The target is the NLP/P60 protein from Pelosinus.

Target sequence: MTIEELIKQVGKPYEQLDSNGKALGCLLPIYLLYPHLPRFDWPDNLGEYMRDMFKKHLQKIELEDIKEGDLLLIRLPFGLVHPAVYIGNDEVIDCMVETSLQKSRLGIYSRIEGVFRCQM

Starting binder: PAKMLRIRATDKESGKEYELDIPNEEKYANSTVFIQDPDDPESPAYGFRMKNGKLIISMLDKTGRLVPMSDDEAAKRFKIEILEQ

In silico complex, binder last:
């Protein structure tokens, strides 16, 4: 799927199921763009799972070198880990229960834990 | 209307002030700016967003859910001042 196709998916619900009938939650935009990444059973600690999966399958990128299609792990209060897709122009696609798949400004997020690139 | 809304939110209980830039375009209606007392990571966390010209304040729970505050609850917790950029 291209970034343009991902942007057209804005509005898709958090509960949307993948091809195997599994809800992806906040990882929905990541798997829409990169469907080849390994699937998971819902872990006890999703944040730790995301850190491990991104570290294992993706390249760590410096924030200054971010490009369209790169993935972010964003730190929210309470140690929550929030994944997003960078789509250029200081914008991301992310997903929460209450927002569904949506476009946000990257600059509103104060804590970027890491940036990662899929080499394909 | 301006593309960004700059506000000062004062927590009425702690007296702490937060200056926030909140997207004010409808394409960003769900784009949420989060705050928490930086000195207390167990303190309540809140999300601020603009939708249909209205400032919406929510509580962020520890599972990542956003629970909207009523206008009365929001007014009891926060004083809101609109600033210019």
């Amino acid at each position: 799927m291209t970034i343009e196709e991902l942007i057209k998916q804005v509005g898709k619900p958090y509960e949307q199921l993948d091809s195997n009938g599994k809800a992806l939650g906040c990882l929905l935009p990541i798997y829409l763009l990169y469907p080849h990444l390994p699937r998971f059973d819902w872990p006890d600690n999703l944040g730790e799972y995301m850190r491990d999966m991104f570290k294992k399958h993706l390249q760590k990128i410096e924030l200054e070198d971010i490009k369209e299609g790169d993935l972010l792990l964003i730190r929210l209060p309470f140690g929550l880990v929030h994944p997003a897709v960078y789509i250029g122009n200081d914008e991301v696609i992310d997903c929460m229960v209450e927002t569904s798949l949506q476009k946000s400004r990257l600059g509103i997020y104060s804590r970027i834990e890491g940036v990662f690139r899929c080499q394909m | 209307p301006a593309k960004m809304l700059r506000i000062r939110a004062t927590d009425k209980e702690s007296g702490k002030e937060y200056e926030l830039d909140i997207p004010n375009e409808e394409k960003y209606a769900n784009s949420t700016v989060f705050i928490q007392d930086p000195d207390d990571p167990e303190s309540p966390a809140y999300g601020f967003r603009m939708k249909n010209g209205k400032l919406i304040i929510s509580m962020l729970d520890k599972t990542g859910r956003l629970v909207p505050m009523s206008d009365d609850e929001a007014a009891k917790r926060f004083k809101i001042e609109i600033l210019e950029q």

All structures and binding outcomes here are computed, and none is measured.

## Mutant 1

Asn30→Thr/Arg65→Phe/Leu66→Ala is predicted to make the binder bind far worse than the starting design, the first reference. Originally, Asn30 hydrogen-bonds to the backbone of target Thr99, Arg65 forms a salt bridge with target Glu98, and Leu66 lies against target Met96 and Glu98. The mutant has no reliable modelled pose, and no single edit can be blamed.

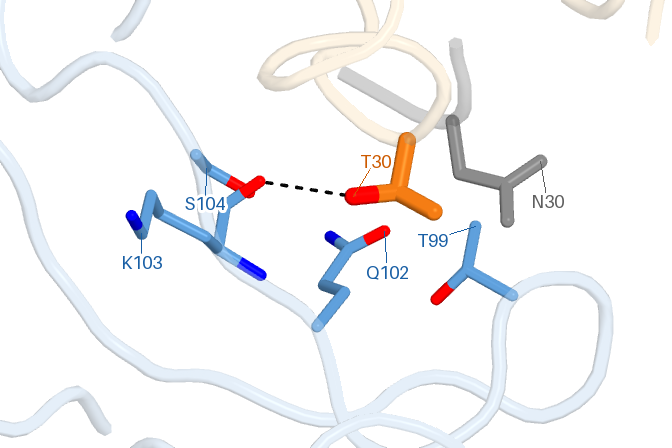
Asn30→Thr near target Thr99 and Gln102, with the old side chain gray, the new one orange and target residues blue. Only one of the repeated predictions is pictured each time, with dashes for its possible hydrogen bonds; the text goes by what most predictions agree on, which may be fewer bonds.

## Mutant 2

Pro23→Ala/Arg65→Ser/Leu66→Ala produces far weaker predicted binding. The replaced residues rest against target Ile108, Val97 and Met96, respectively. Smaller side chains plausibly give up this nonpolar contact along with the salt bridge, though the mutant cannot be placed with confidence.

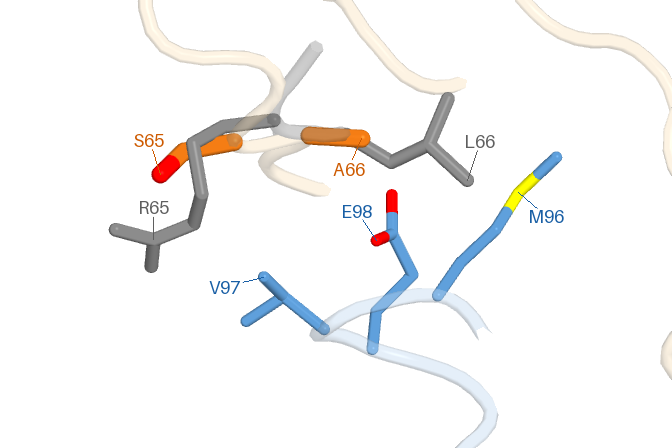
Leu66→Ala and Arg65→Ser beside target Met96, Val97 and Glu98.

## Mutant 3

After Asp21→Asn/Asn30→Gly/Phe34→Gln, predicted affinity is far lower. On the binder's third strand, Gln34 still meets target Leu76 and Pro77 but loses Met96, suggesting that an amide suits this hydrophobic patch poorly. Gly30 loses the hydrogen bond to target Thr99, and Asn21 only grazes target Ile108. The salt bridge from binder Arg65 also disappears.

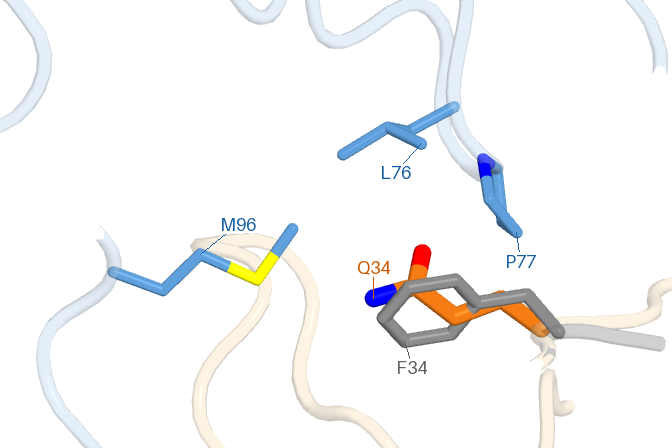
Phe34→Gln beside target Leu76, Pro77 and Met96.

## Mutant 4

Lys27→Asp/Ala45→Leu/Arg65→Lys is expected to make binding much worse, and no dependable complex emerges. Binder Ala45 sits against target Pro77 and Phe78, where leucine may be too bulky. Lys65 keeps the positive charge but may not reproduce arginine's pairing with target Glu98.

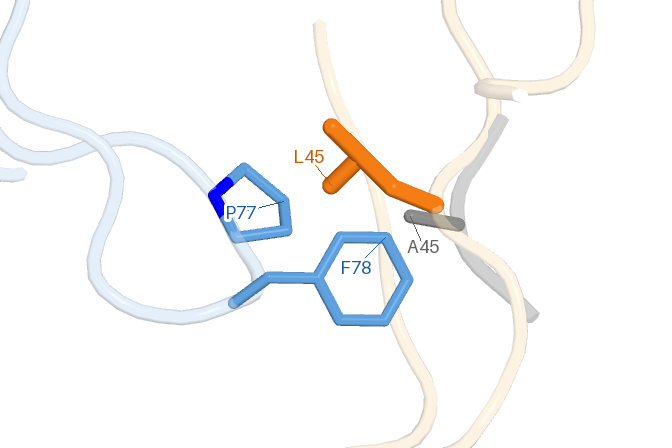
Ala45→Leu, overlaid on the reference pose, with target Pro77 and Phe78.

## Mutant 5

Lys27→Gln/Leu60→Phe/Asp61→Thr produces tighter predicted binding, and this mutant becomes the reference. Gln27 hydrogen-bonds to target Lys103, which the like-charged lysine hardly reached. On the fifth strand, Phe60 keeps leucine's contacts with target Pro77 and Leu80 and adds Leu76 and Phe78, while Thr61 remains peripheral. Either gain could outweigh the lost contact between binder Leu66 and target Met96.

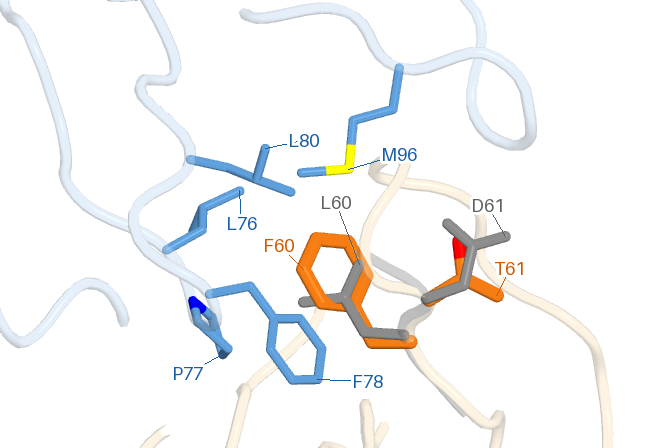
Leu60→Phe and Asp61→Thr with target Leu76, Pro77, Phe78 and Leu80.

## Mutant 6

After Ser31→Glu, computed affinity is much lower. Ser31, in a binder loop, lies against target Ser104 while its backbone hydrogen-bonds to target Gln102. The mutant's placement is uncertain, but a long, charged side chain probably does not fit here.

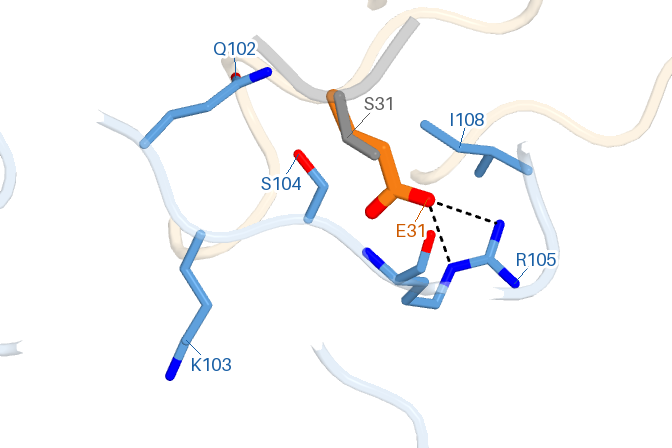
Ser31→Glu near target Gln102 and Ser104.

## Mutant 7

Ala2→Val/Asp21→Ser/Asp72→Glu is predicted to make the binder bind better, and all three edits carry forward. Near the N-terminus, Val2 leans on target Arg105, where alanine made no lasting contact. Position 21 still only brushes target Ile108, and helical position 72 stays off the interface. Val2 is the likeliest contributor, though it is not tested alone.

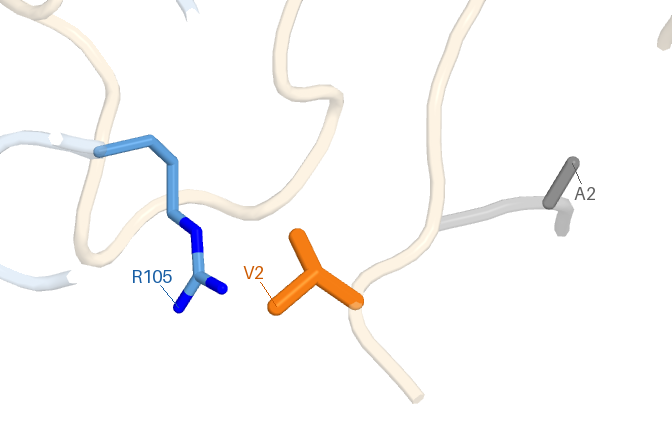
Ala2→Val beside target Arg105, with the old binder overlaid on the new pose.

## Mutant 8

Asn30→Pro/Ser31→Tyr/Thr32→Tyr produces much weaker modelled binding. Tyr31 reaches target Asp94, Met96, Ile108 and Tyr109 but loses the backbone hydrogen bond to target Gln102, and Tyr32 makes no stable contact. Hydrogen bonds from binder positions 27, 28 and 30 to target Lys103, Glu91 and Thr99 also vanish. The new contacts apparently cannot replace this polar network.

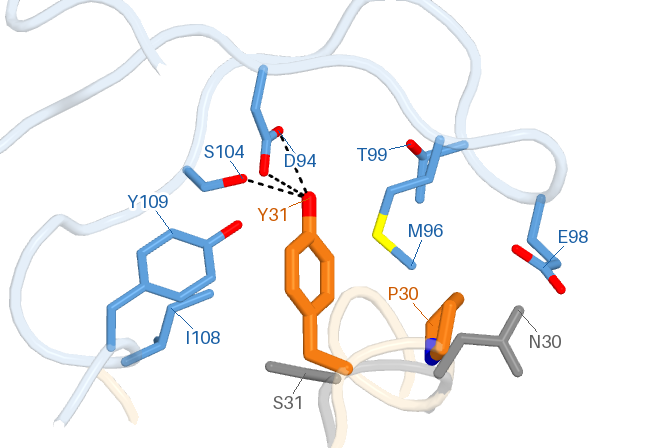
Ser31→Tyr and Asn30→Pro with target Asp94, Thr99 and Ser104, the old binder overlaid on the new pose.

## Mutant 9

After Gln36→Val/Ala45→Tyr/Arg65→Tyr, expected affinity is far lower, with no trustworthy pose. In the reference, Gln36 and Ala45 both touch target Pro77. Tyr45 may crowd that site, and Tyr65 cannot form the salt bridge to target Glu98.

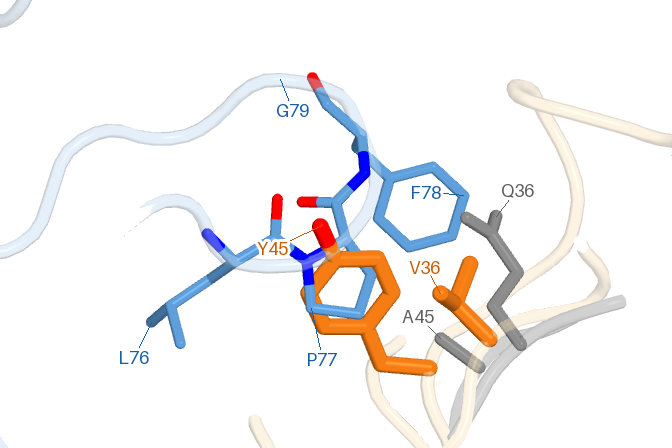
Ala45→Tyr and Gln36→Val, overlaid on the reference pose, near target Pro77 and Phe78.

## Mutant 10

Ser31→Tyr alone is predicted to make binding far worse. Serine hydrogen-bonds to target Ser104 and, through its backbone, to target Gln102, whereas the tyrosine mutant has no well-defined position on the target. This edit could thus account for mutant 8 by itself, probably through its bulk.

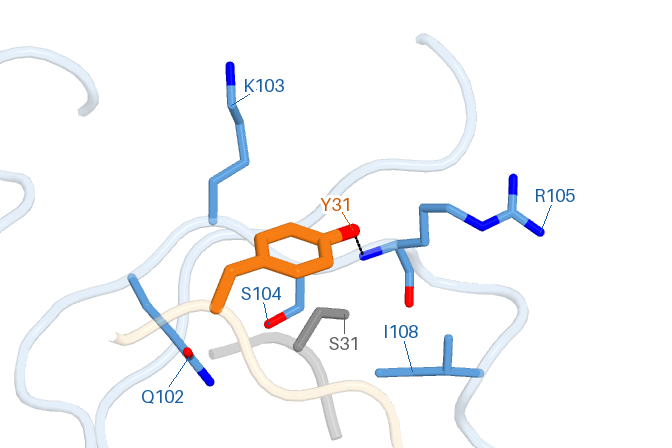
Ser31→Tyr near target Gln102, Ser104 and Ile108.

## Mutant 11

Val2→Ile/Ser31→Asp/Thr61→Ile produces far weaker computed binding and no credible complex. Ile2 enlarges the residue facing target Arg105, and Ile61 alters a marginal contact. Given the earlier single edits, the main suspect is Asp31, which adds size and charge beside target Ser104.

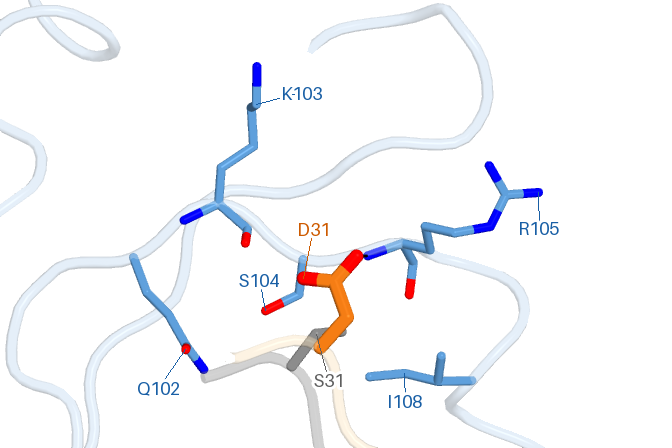
Ser31→Asp near target Gln102 and Ser104.

## Mutant 12

After Ser21→Pro/Asn30→Ile/Glu42→Pro, predicted affinity is much lower, and the pose is unresolved. Ile30 cannot make asparagine's side-chain hydrogen bond to target Thr99. Ser21 and Glu42 scarcely contact the target, but prolines could distort the binder, especially in the strand at position 21.

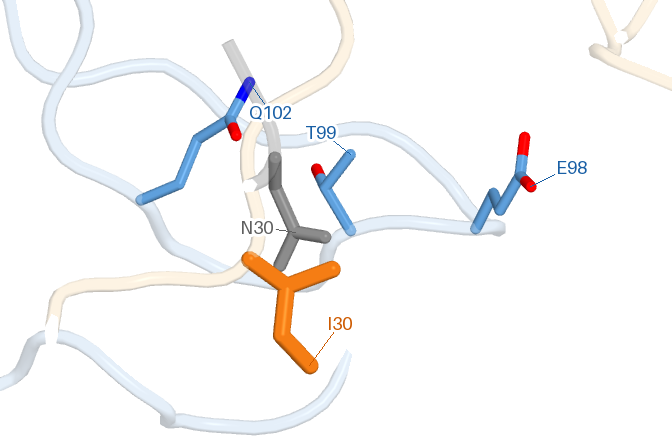
Asn30→Ile beside target Glu98, Thr99 and Gln102.

## Mutant 13

Ser31→Ala is predicted to make the binder bind better, giving a new reference. Alanine gives up the hydrogen bond to target Ser104 but still rests against it and keeps the backbone bond to target Gln102. Binder Gln27 also gains packing against target Lys103. Small size appears to matter more here than the hydroxyl.

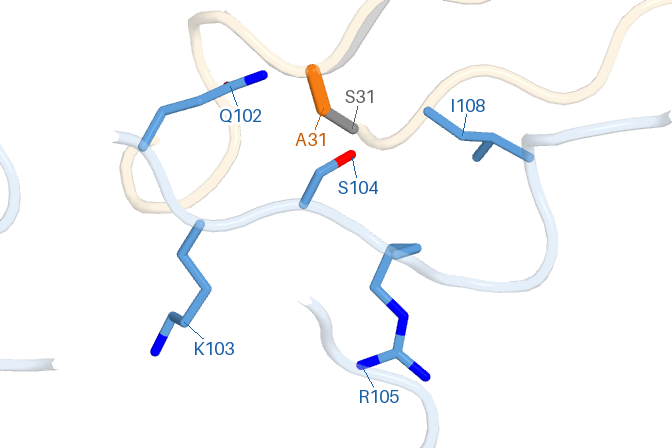
Ser31→Ala with target Gln102, Lys103 and Ser104.

## Mutant 14

Asn30→His/Ala31→Phe/Lys62→Leu produces much weaker predicted binding, without a reliable pose. In the reference, Asn30 contacts target Thr99 and Gln102, and Lys62 lies along target Phe78. Either change may matter, but Phe31 fits the pattern of larger residues faring poorly beside target Ser104.

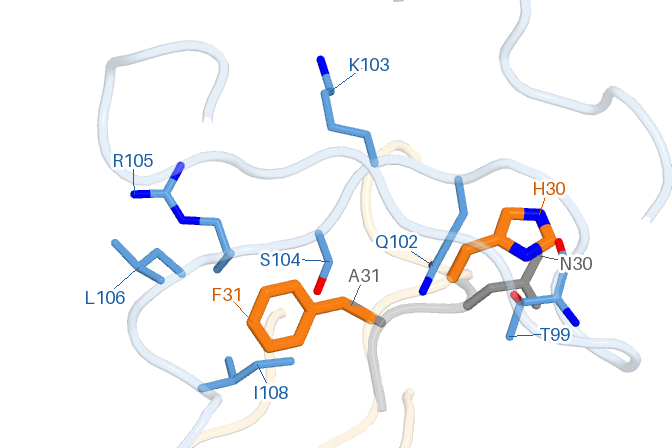
Asn30→His and Ala31→Phe, overlaid on the reference pose, near target Thr99, Gln102 and Ser104.

## Mutant 15

After Gln27→Gly, modelled affinity is far lower. The hydrogen bond and packing with target Lys103 are gone. Binder Pro23 and Tyr28 also lose interactions with target Arg105, and Tyr28 its packing against target Glu91, suggesting that glycine loosens the surrounding loop.

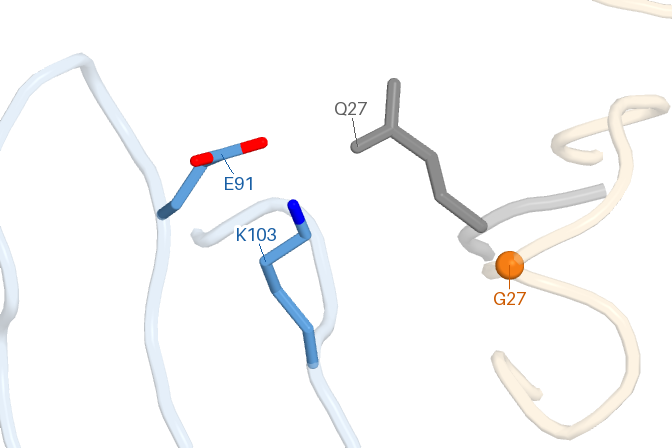
Gln27→Gly beside target Glu91 and Lys103.

## Mutant 16

Tyr28→Phe is expected to make binding worse, though less severely. The ring still contacts target Glu91, Lys103, Ser104 and Arg105, but the hydrogen bonds to Glu91 and Arg105 disappear. The hydroxyl therefore seems useful among these charged residues.

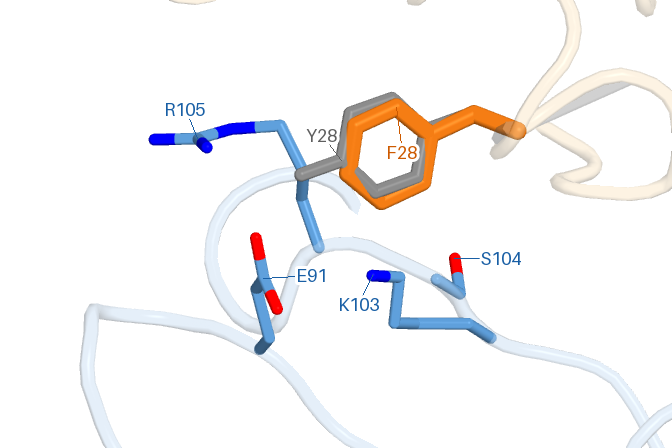
Tyr28→Phe among target Glu91, Lys103, Ser104 and Arg105.

## Mutant 17

Asn30→Ser produces far weaker computed binding, and the binder's placement becomes uncertain. Serine may be too short to match asparagine's contacts with target Thr99 and Gln102, although those contacts do not fully explain so large a drop.

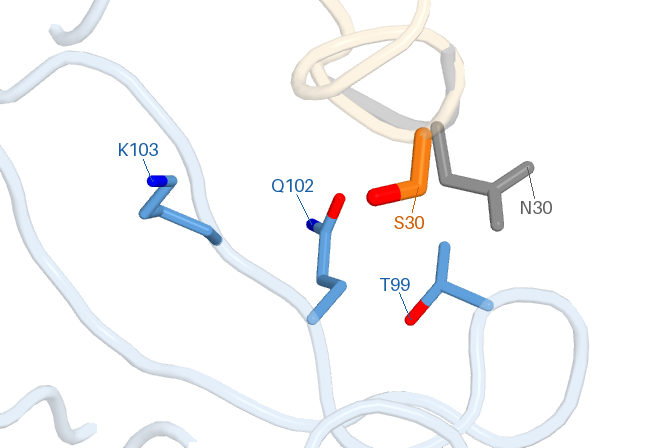
Asn30→Ser, overlaid on the reference pose, near target Thr99 and Gln102.

## Mutant 18

After Ala31→Ile/Glu42→Lys/Arg65→Gln, predicted affinity is much lower, with no convincing complex. Branched Ile31 probably crowds target Ser104, and neutral Gln65 forfeits the charge pairing with target Glu98. Lys42 reverses a charge at the interface's edge, near target Phe78.

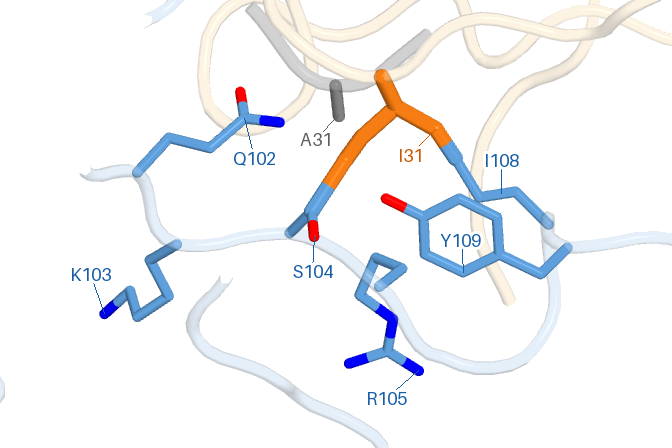
Ala31→Ile near target Gln102, Ser104 and Ile108.

## Mutant 19

Asn30→Asp/Phe60→Leu/Arg65→Gly is predicted to make binding far worse. Asp30 retains contact with target Thr99 and Gln102, but Leu60 no longer reaches target Leu76. Gly65 loses the salt bridge to target Glu98, and binder Leu66 loses its backbone hydrogen bond to that residue. These losses may act together.

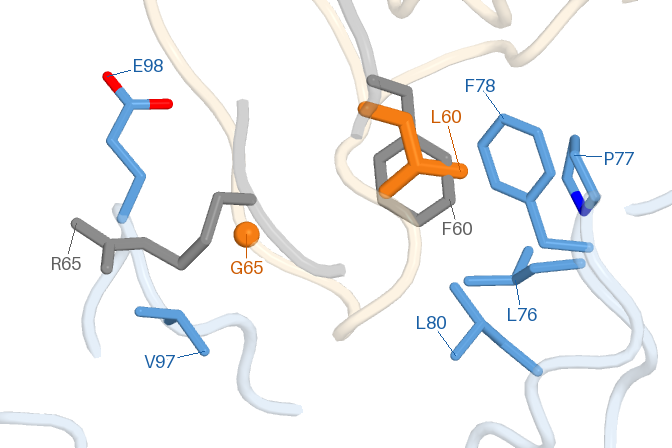
Phe60→Leu and Arg65→Gly with target Leu76, Phe78, Val97 and Glu98.

## Final design

The best design is mutant 13, predicted to bind far better than the start. It carries Ala2→Val/Asp21→Ser/Lys27→Gln/Ser31→Ala/Leu60→Phe/Asp61→Thr/Asp72→Glu.

Final binder: PVKMLRIRATDKESGKEYELSIPNEEQYANATVFIQDPDDPESPAYGFRMKNGKLIISMFTKTGRLVPMSDEEAAKRFKIEILEQ

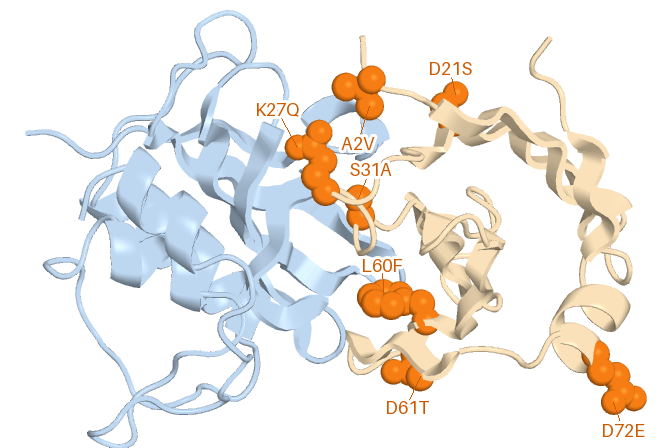
The final complex, with the target pale blue, the binder pale orange and side chains that differ from the start as orange spheres.

## What the predictions favor

The clearest preferences, supported by single edits, lie in one binder loop. The predictions favor Gln27 bonding to target Lys103, Tyr28 with its hydroxyl engaging target Glu91 and Arg105, Asn30 against target Thr99 and Gln102, and a very small residue, preferably alanine, at position 31 against target Ser104.

Combined edits suggest the rest: aromatic Phe34 and Phe60 over the hydrophobic patch around target Leu76 and Pro77, small Ala45 alongside, Arg65 and the Leu66 backbone holding target Glu98, and perhaps Val2 against target Arg105.

The predictions disfavor bulk or charge at binder position 31, glycine at 27, removal of the Tyr28 hydroxyl and replacement of Asn30. Replacing Arg65 also looks costly, though it is never changed alone.